Designing a minibinder against Wolbachia dTTP/UTP pyrophosphatase

Target, dTTP/UTP pyrophosphatase from Wolbachia sp. subsp. Drosophila simulans: MTERSLNNLILASSSKRRIALLKQINIEPGLILPADIDEAPLKKELPKDYSIRMAKSKAEKIQSSNPNYFVLGVDTVVACGRRILLKAENVEQAEKCIRLLSGRRHRVYTSVCLLTPDQSKQHIRTVVTIVKFKRLSEQEIKYYLASEEWKNRAGGCNIQGLAGVFVLFLRGSYSSVIGLPLHETYCLLSNYFNFNLY

Starting minibinder, 82 residues: MPEVKLKLEIDKNLTLRLMVKREKNDDELLGYAVGSVPKDSTDEEIKEEVRKMGQRLKKHFPQITDEMIEKAIEKGMKEFKQ

The site centres on target residues Glu28 to Pro34, a short strand and its flanking loops. The binder's third strand runs alongside, with backbone hydrogen bonds from Tyr32 to target Ile32 and from Val34 to target Gly30. Binder Arg17 forms a salt bridge with target Glu28, and Asp27 has a backbone hydrogen bond to target Lys16. From the binder's first helix, Arg56 and His60 rest against target Leu31 and Leu33, respectively.

All structures and binding outcomes here are computed predictions, not measurements. Mutations are always in the binder, and each variant is compared with its parent, the best design so far.

1. Does the binder attach better after Asp27→Trp + Tyr32→Ile + His60→Val? Prediction: No, about as before, so the parent stays. Binder Ile32 keeps the strand pairing but loses tyrosine's contact with target Ile19, and hydrogen bonds to target Lys16, Glu28 and Pro34 disappear. The binder shifts, and new contacts may compensate, including a salt bridge from its Asp11 to target Lys23.

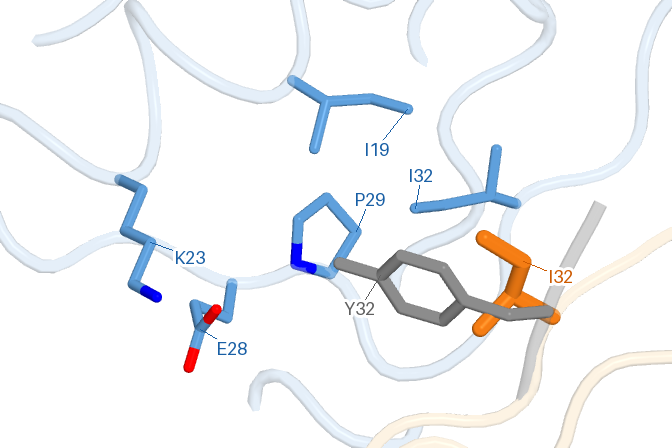
Tyr32→Ile, with the old side chain gray, the new one orange, and target residues including Ile19, Glu28 and Ile32 blue. Only one of the repeated predictions is pictured each time, with dashes for its possible hydrogen bonds; the text goes by what most predictions agree on, which may be fewer bonds.

2. Is Leu29→His + Ala33→Tyr + Val34→Asn likely to hurt the interaction? Prediction: Yes, it likely hurts it badly. In the parent, Val34 lies against target Glu28 and pairs with target Gly30, while Leu29 and Ala33 only graze the surface. The variant cannot be placed reliably. A bulky ring and a polar amide may disturb the pairing strand, but no single mutation can be blamed.

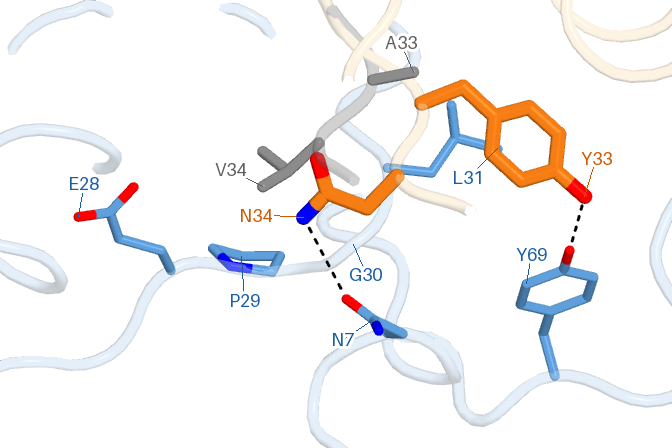
Val34→Asn and Ala33→Tyr with target Glu28, Pro29, Gly30 and Leu31.

3. Does Leu30→Ile + Ser36→Arg affect binding? Prediction: It doesn't appear to, and neither mutation is kept. Binder Ile30, like the leucine, only brushes target Ser14 and Pro34. Arg36 reaches target Asn7 with a hydrogen bond where serine had no lasting contact, yet the pair brings no net gain.

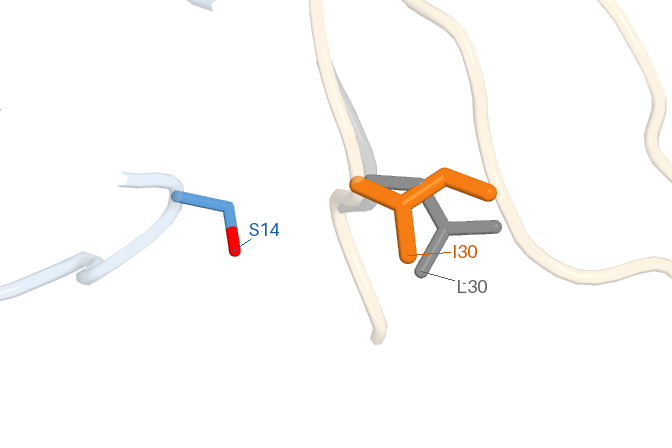
Leu30→Ile with target Ser14.

4. After Arg17→Asn + Ser36→Asn, does the binder attach better than before? Prediction: No, it attaches far less well. No dependable binding position emerges. A short, neutral asparagine cannot reproduce binder Arg17's salt bridge with target Glu28. That loss is a plausible cause, since binder Ser36 has no stable contact to lose, but the mutations are not tested separately.

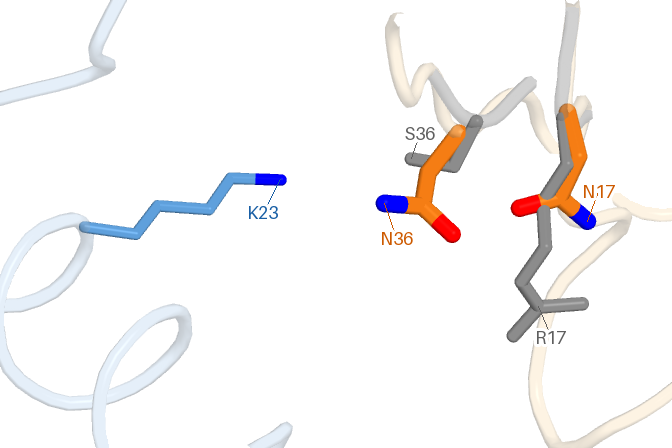
Arg17→Asn and Ser36→Asn with target Lys23, the old binder overlaid on the new pose.

5. Would Gly31→Trp + Ala33→Thr + Val34→Lys harm the interaction? Prediction: Yes, probably severely. The parent's small Gly31 and Ala33 lightly touch the target strand, and its Val34 bonds to target Gly30. With larger side chains at all three positions, the binder's placement becomes uncertain, perhaps because they obstruct the close approach of the backbones.

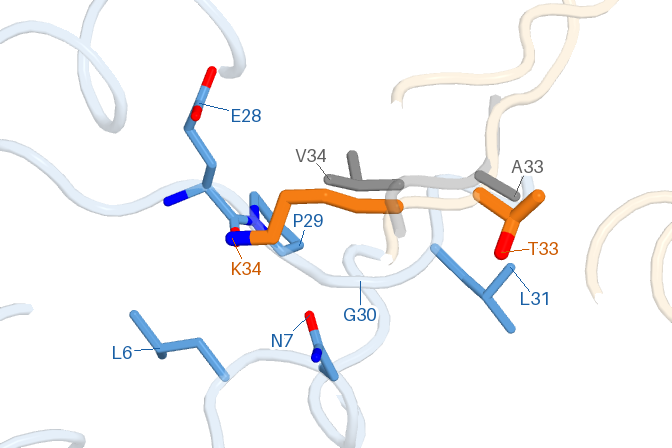
Val34→Lys and Ala33→Thr with target Asn7, Glu28, Gly30 and Leu31.

6. Does Asp27→Leu + Val34→Asn + Lys59→Tyr change how the binder binds? Prediction: It seems to: binding weakens. Binder Asn34 keeps the strand pairing and adds a hydrogen bond to target Pro29's backbone, and Tyr59 settles against target Ser65. However, Leu27 loses the bond to target Lys16, and binder Tyr32 gives up its contacts with target Ile19 and Glu28. These losses may outweigh the gains.

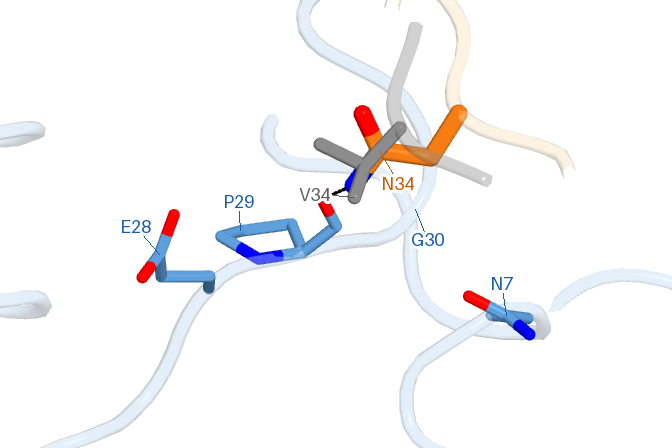
Val34→Asn with target Asn7, Glu28, Pro29 and Gly30.

7. Does Met19→Arg + Leu29→Phe make the binder attach better? Prediction: Yes, slightly better, and this variant becomes the parent. Neither methionine nor arginine at binder position 19 holds a steady contact, and Phe29 only skims target Ser14, much as leucine does. Binder Phe61 newly rests on target Pro34, so the benefit may be indirect; the mutated residues' own contacts do not explain it.

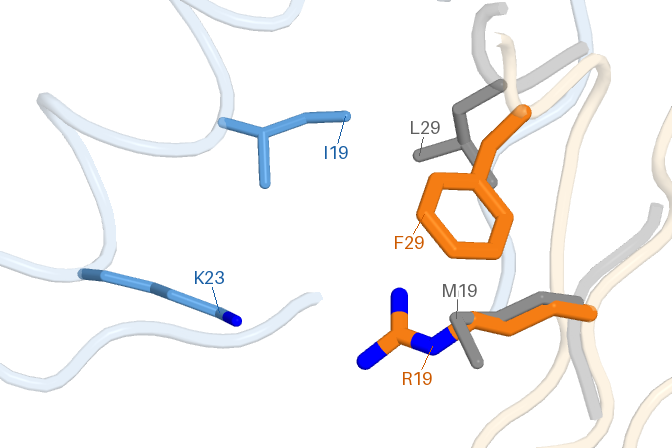
Leu29→Phe and Met19→Arg with target Ile19 and Lys23.

8. Is Glu28→Trp + Leu30→Val likely to hurt the interaction? Prediction: Yes, it likely does. Binder Trp28 lies against target Lys16, which the glutamate only grazes, and Val30 keeps leucine's light contacts. The contacts offer no clear cause, though removing a negative charge near a lysine could be unfavorable.

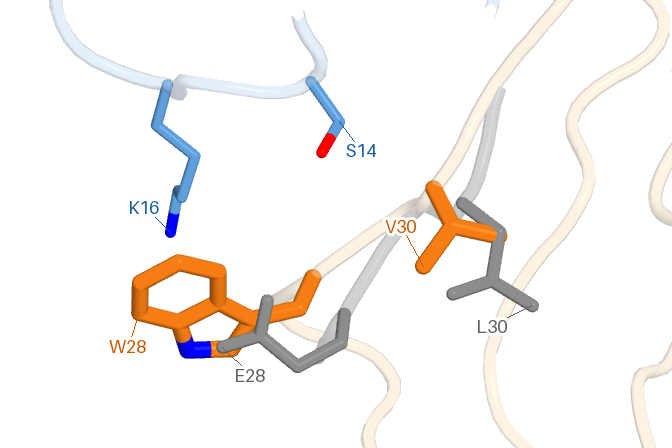
Leu30→Val and Glu28→Trp with target Ser14 and Lys16.

9. Does Val34→Ser + Leu57→Tyr + His60→Val affect binding? Prediction: It seems to: binding weakens sharply. No reliable arrangement is found. In the parent, Val34 covers target Glu28 and Gly30, while Leu57 and His60 face target Leu33. Val60 is tolerated in variant 1, so suspicion leans toward serine's weaker preference for strands or tyrosine's bulk, without settling on either.

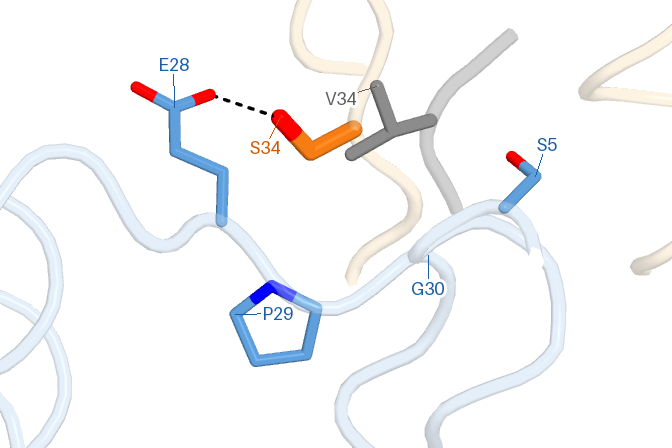
Val34→Ser with target Ser5, Glu28, Pro29 and Gly30.

10. Does the binder hold on better after Asn13→Val + Lys59→Leu? Prediction: No, it holds less well. In this parent, Lys59 donates a hydrogen bond to target Ser65's backbone, which leucine's side chain cannot do. Hydrogen bonds to target Lys16, Glu28 and Pro34 also vanish, although binder Arg56 gains others. Binder position 13 has no steady contact either way, so the lost bonds are a possible explanation.

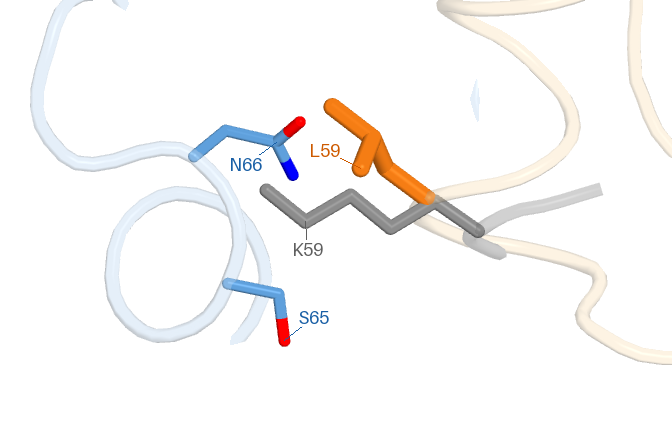
Lys59→Leu with target Ser65 and Asn66.

11. Would Asn13→Leu + His60→Met hurt the interaction? Prediction: Yes, it likely would. Binder Met60 still leans on target Leu33 but lacks histidine's hydrogen bond to target Pro34's backbone, and Leu13 finds no lasting partner. Binder Tyr32 also loses its bond to target Glu28. Closer packing by binder Phe29 apparently fails to make up for these polar contacts.

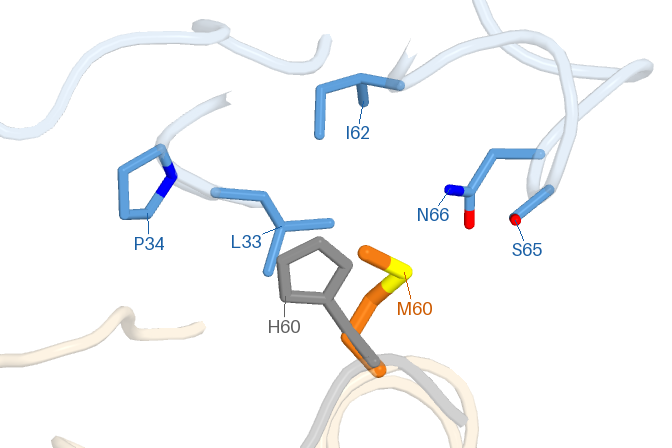
His60→Met with target Leu33, Pro34, Ser65 and Asn66.

12. Does Asn13→Leu + Asp27→Trp alter binding? Prediction: It seems to: binding weakens greatly. The binder has no trustworthy placement. Of the original residues, only Asp27 holds a steady contact, with target Lys16. Making two polar loop residues hydrophobic may unsettle the binder, but Trp27 is tolerated in variant 1, so the cause remains unclear.

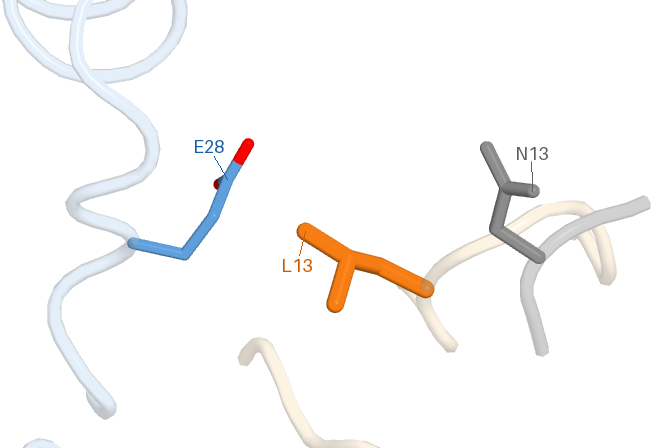
Asn13→Leu with target Glu28, the old binder overlaid on the new pose.

13. After Asp27→Trp + Tyr32→Met, does the binder attach better? Prediction: No, it attaches far less well. The complex is too uncertain to show new contacts. Methionine cannot replace tyrosine's hydrogen bond to target Glu28, and the bond to target Lys16 may also go. Variant 1 loses both with little effect, however, so those losses alone are an incomplete explanation.

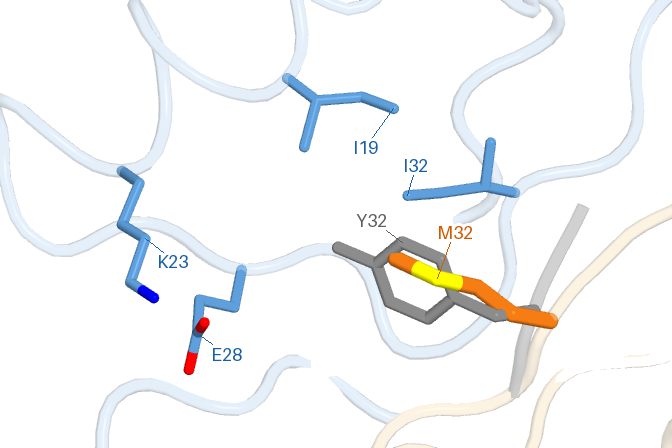
Tyr32→Met with target Ile19, Lys23, Glu28 and Ile32.

14. Is Glu3→Leu + Val34→Thr likely to damage the interaction? Prediction: Yes, it likely does great damage. No convincing bound position emerges. Binder Glu3 has no stable target contact, and threonine has nearly the shape of the valine that sits against target Glu28 and Gly30. The contacts do not account for so large a drop.

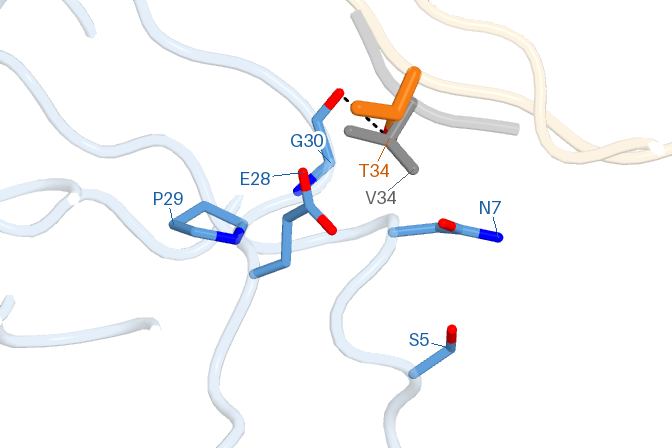
Val34→Thr with target Ser5, Asn7, Glu28 and Gly30.

15. Does Gly31→Ala + Tyr32→Gln + Val34→Thr affect binding? Prediction: It seems to: binding improves, and all three mutations enter the parent. Binder Gln32 and Thr34 preserve the backbone bonds to target Ile32 and Gly30, although tyrosine's bond to target Glu28 goes. Ala31 lightly touches target Ile32, Leu33 and Pro34. Binder Phe29 now rests on target Ile32, and His60 switches its hydrogen bond from target Pro34 to target Asn66. Alanine, less flexible than glycine, may steady the strand, but the credit belongs to the combination.

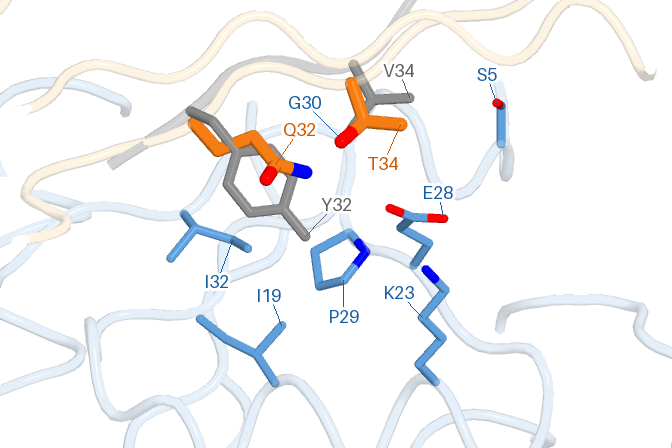
Tyr32→Gln and Val34→Thr with target Ile19, Glu28, Gly30 and Ile32.

16. Would Leu57→Ile + His60→Tyr hurt the interaction? Prediction: Yes, it likely would. Binder Tyr60 keeps histidine's contacts with target Leu33 and Asn66 and also reaches target Ser65, while Ile57 loses a faint contact with target Leu31. Binder Arg19 comes close to target Lys23. Repulsion there, or altered packing of the binder's helix, might outweigh the added contacts.

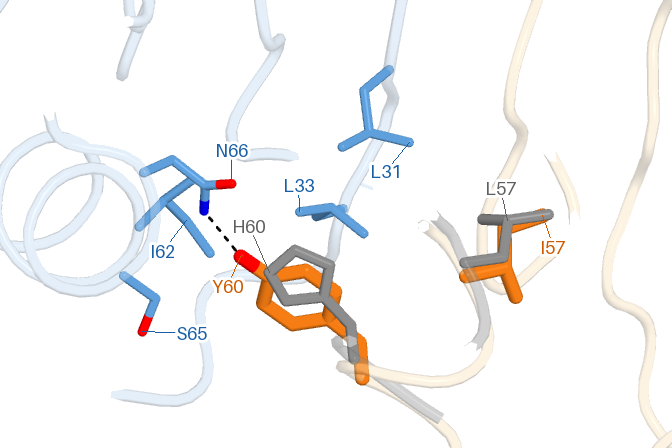
His60→Tyr and Leu57→Ile with target Leu31, Leu33, Ser65 and Asn66.

17. Does the binder attach better after Ala31→Gly + Gln32→Met? Prediction: No, it attaches less well. Binder Met32 retains glutamine's backbone bond and packing with target Ile32, but Gly31 loses the light contacts with target Leu33 and Pro34. Target Lys16 trades its bond with binder Asp27 for a salt bridge with binder Glu28. The result fits a useful role for alanine's methyl group without isolating it.

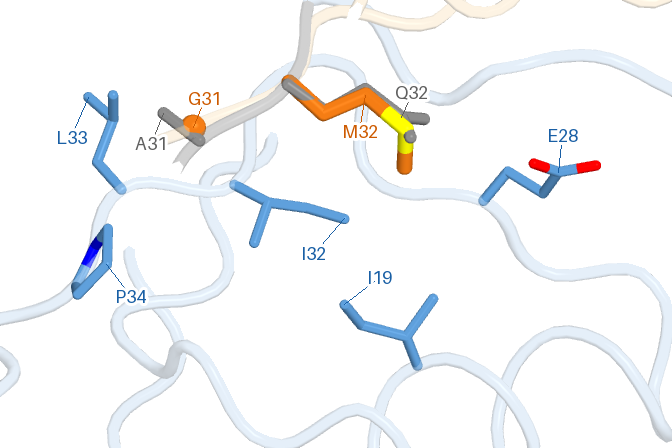
Gln32→Met and Ala31→Gly with target Ile32, Leu33 and Pro34.

18. Does Leu30→Met + Gln32→Met change binding? Prediction: It doesn't appear to, so the parent stays. Binder Met30 remains at the fringe, near target Ser14 and Pro34, and Met32 again keeps its hold on target Ile32. Since Met32 is tolerated here beside Ala31, the return to glycine is the likelier cause of the decline in variant 17.

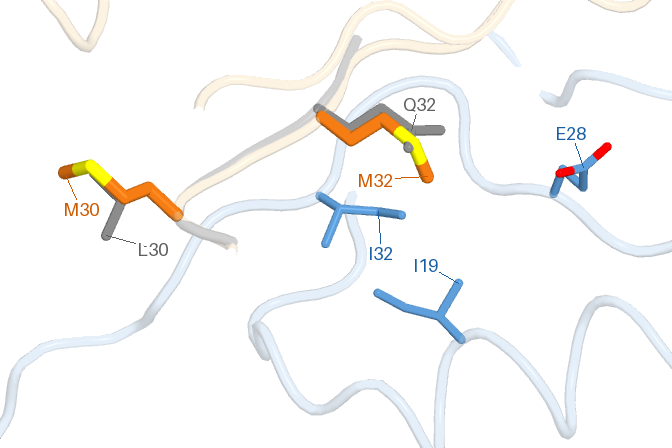
Gln32→Met and Leu30→Met with target Ile19, Glu28 and Ile32.

19. Does Ser36→Asp + Glu79→Lys make the binder attach better? Prediction: Yes, slightly better, and both mutations are kept. Where serine has no lasting contact, binder Asp36 lies against target Arg4 and hydrogen-bonds to target Ser5's backbone and side chain. A carboxylate is a good acceptor and plausibly suits the nearby positive charge. Binder Gln32 also gains a bond to target Glu28. Position 79 has no steady contact before or after, making Asp36 the likelier contributor, though it is not tested alone.

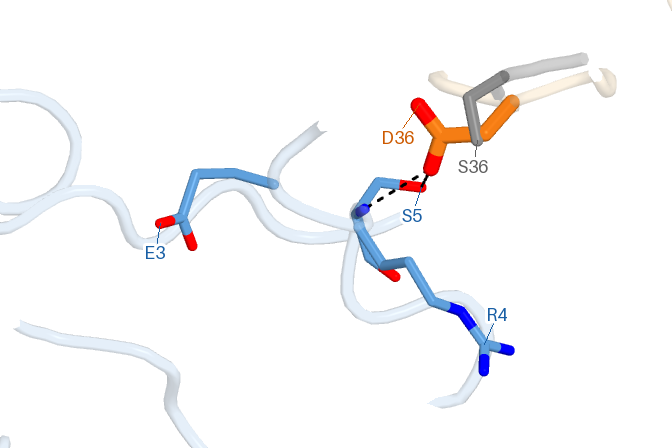
Ser36→Asp with target Glu3, Arg4 and Ser5.

The best design overall is variant 19: MPEVKLKLEIDKNLTLRLRVKREKNDDEFLAQATGDVPKDSTDEEIKEEVRKMGQRLKKHFPQITDEMIEKAIEKGMKKFKQ

It carries Met19→Arg + Leu29→Phe + Gly31→Ala + Tyr32→Gln + Val34→Thr + Ser36→Asp + Glu79→Lys. Its interface is modelled with confidence, and it is predicted to bind far better than the starting design.

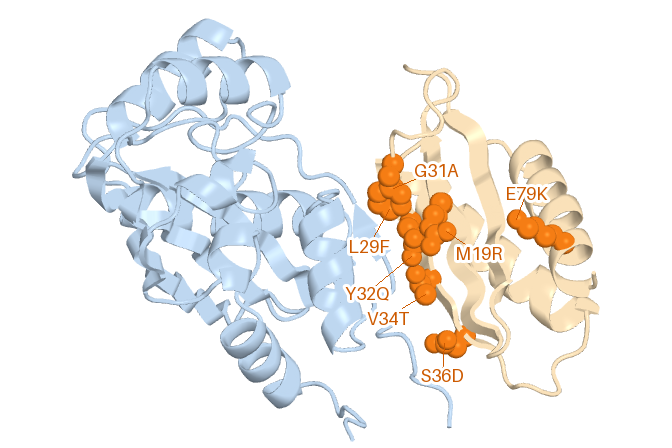
The final complex, with the target pale blue, the binder pale orange, and side chains that differ from the start as orange spheres.

For this target, the predictions favor a binder strand whose positions 32 and 34 pair through the backbone with target Ile32 and Gly30. The preferred combination is small Ala31, Gln32 able to bond to target Glu28, and compact, branched Thr34. Context matters: position 32 also accepts isoleucine or methionine in some variants, and Thr34 appears in one large decline. At either end of the binder strand, the favored design has aromatic Phe29 against target Ile19 and Ile32, and Asp36 as a hydrogen-bond acceptor for target Ser5.

Around that strand, the predictions favor keeping the binder's positive Arg17 opposite target Glu28, Asp27 beside target Lys16, and Lys59 as a donor to target Ser65. Binder His60 combines packing on target Leu33 with a bond to target Asn66, while Phe61 covers target Pro34. Changes to avoid, all inferred from combined mutations, include large rings at binder positions 31 and 33, asparagine, lysine or serine at 34, hydrophobic residues at 13, and replacement of Arg17, Leu57 or Lys59.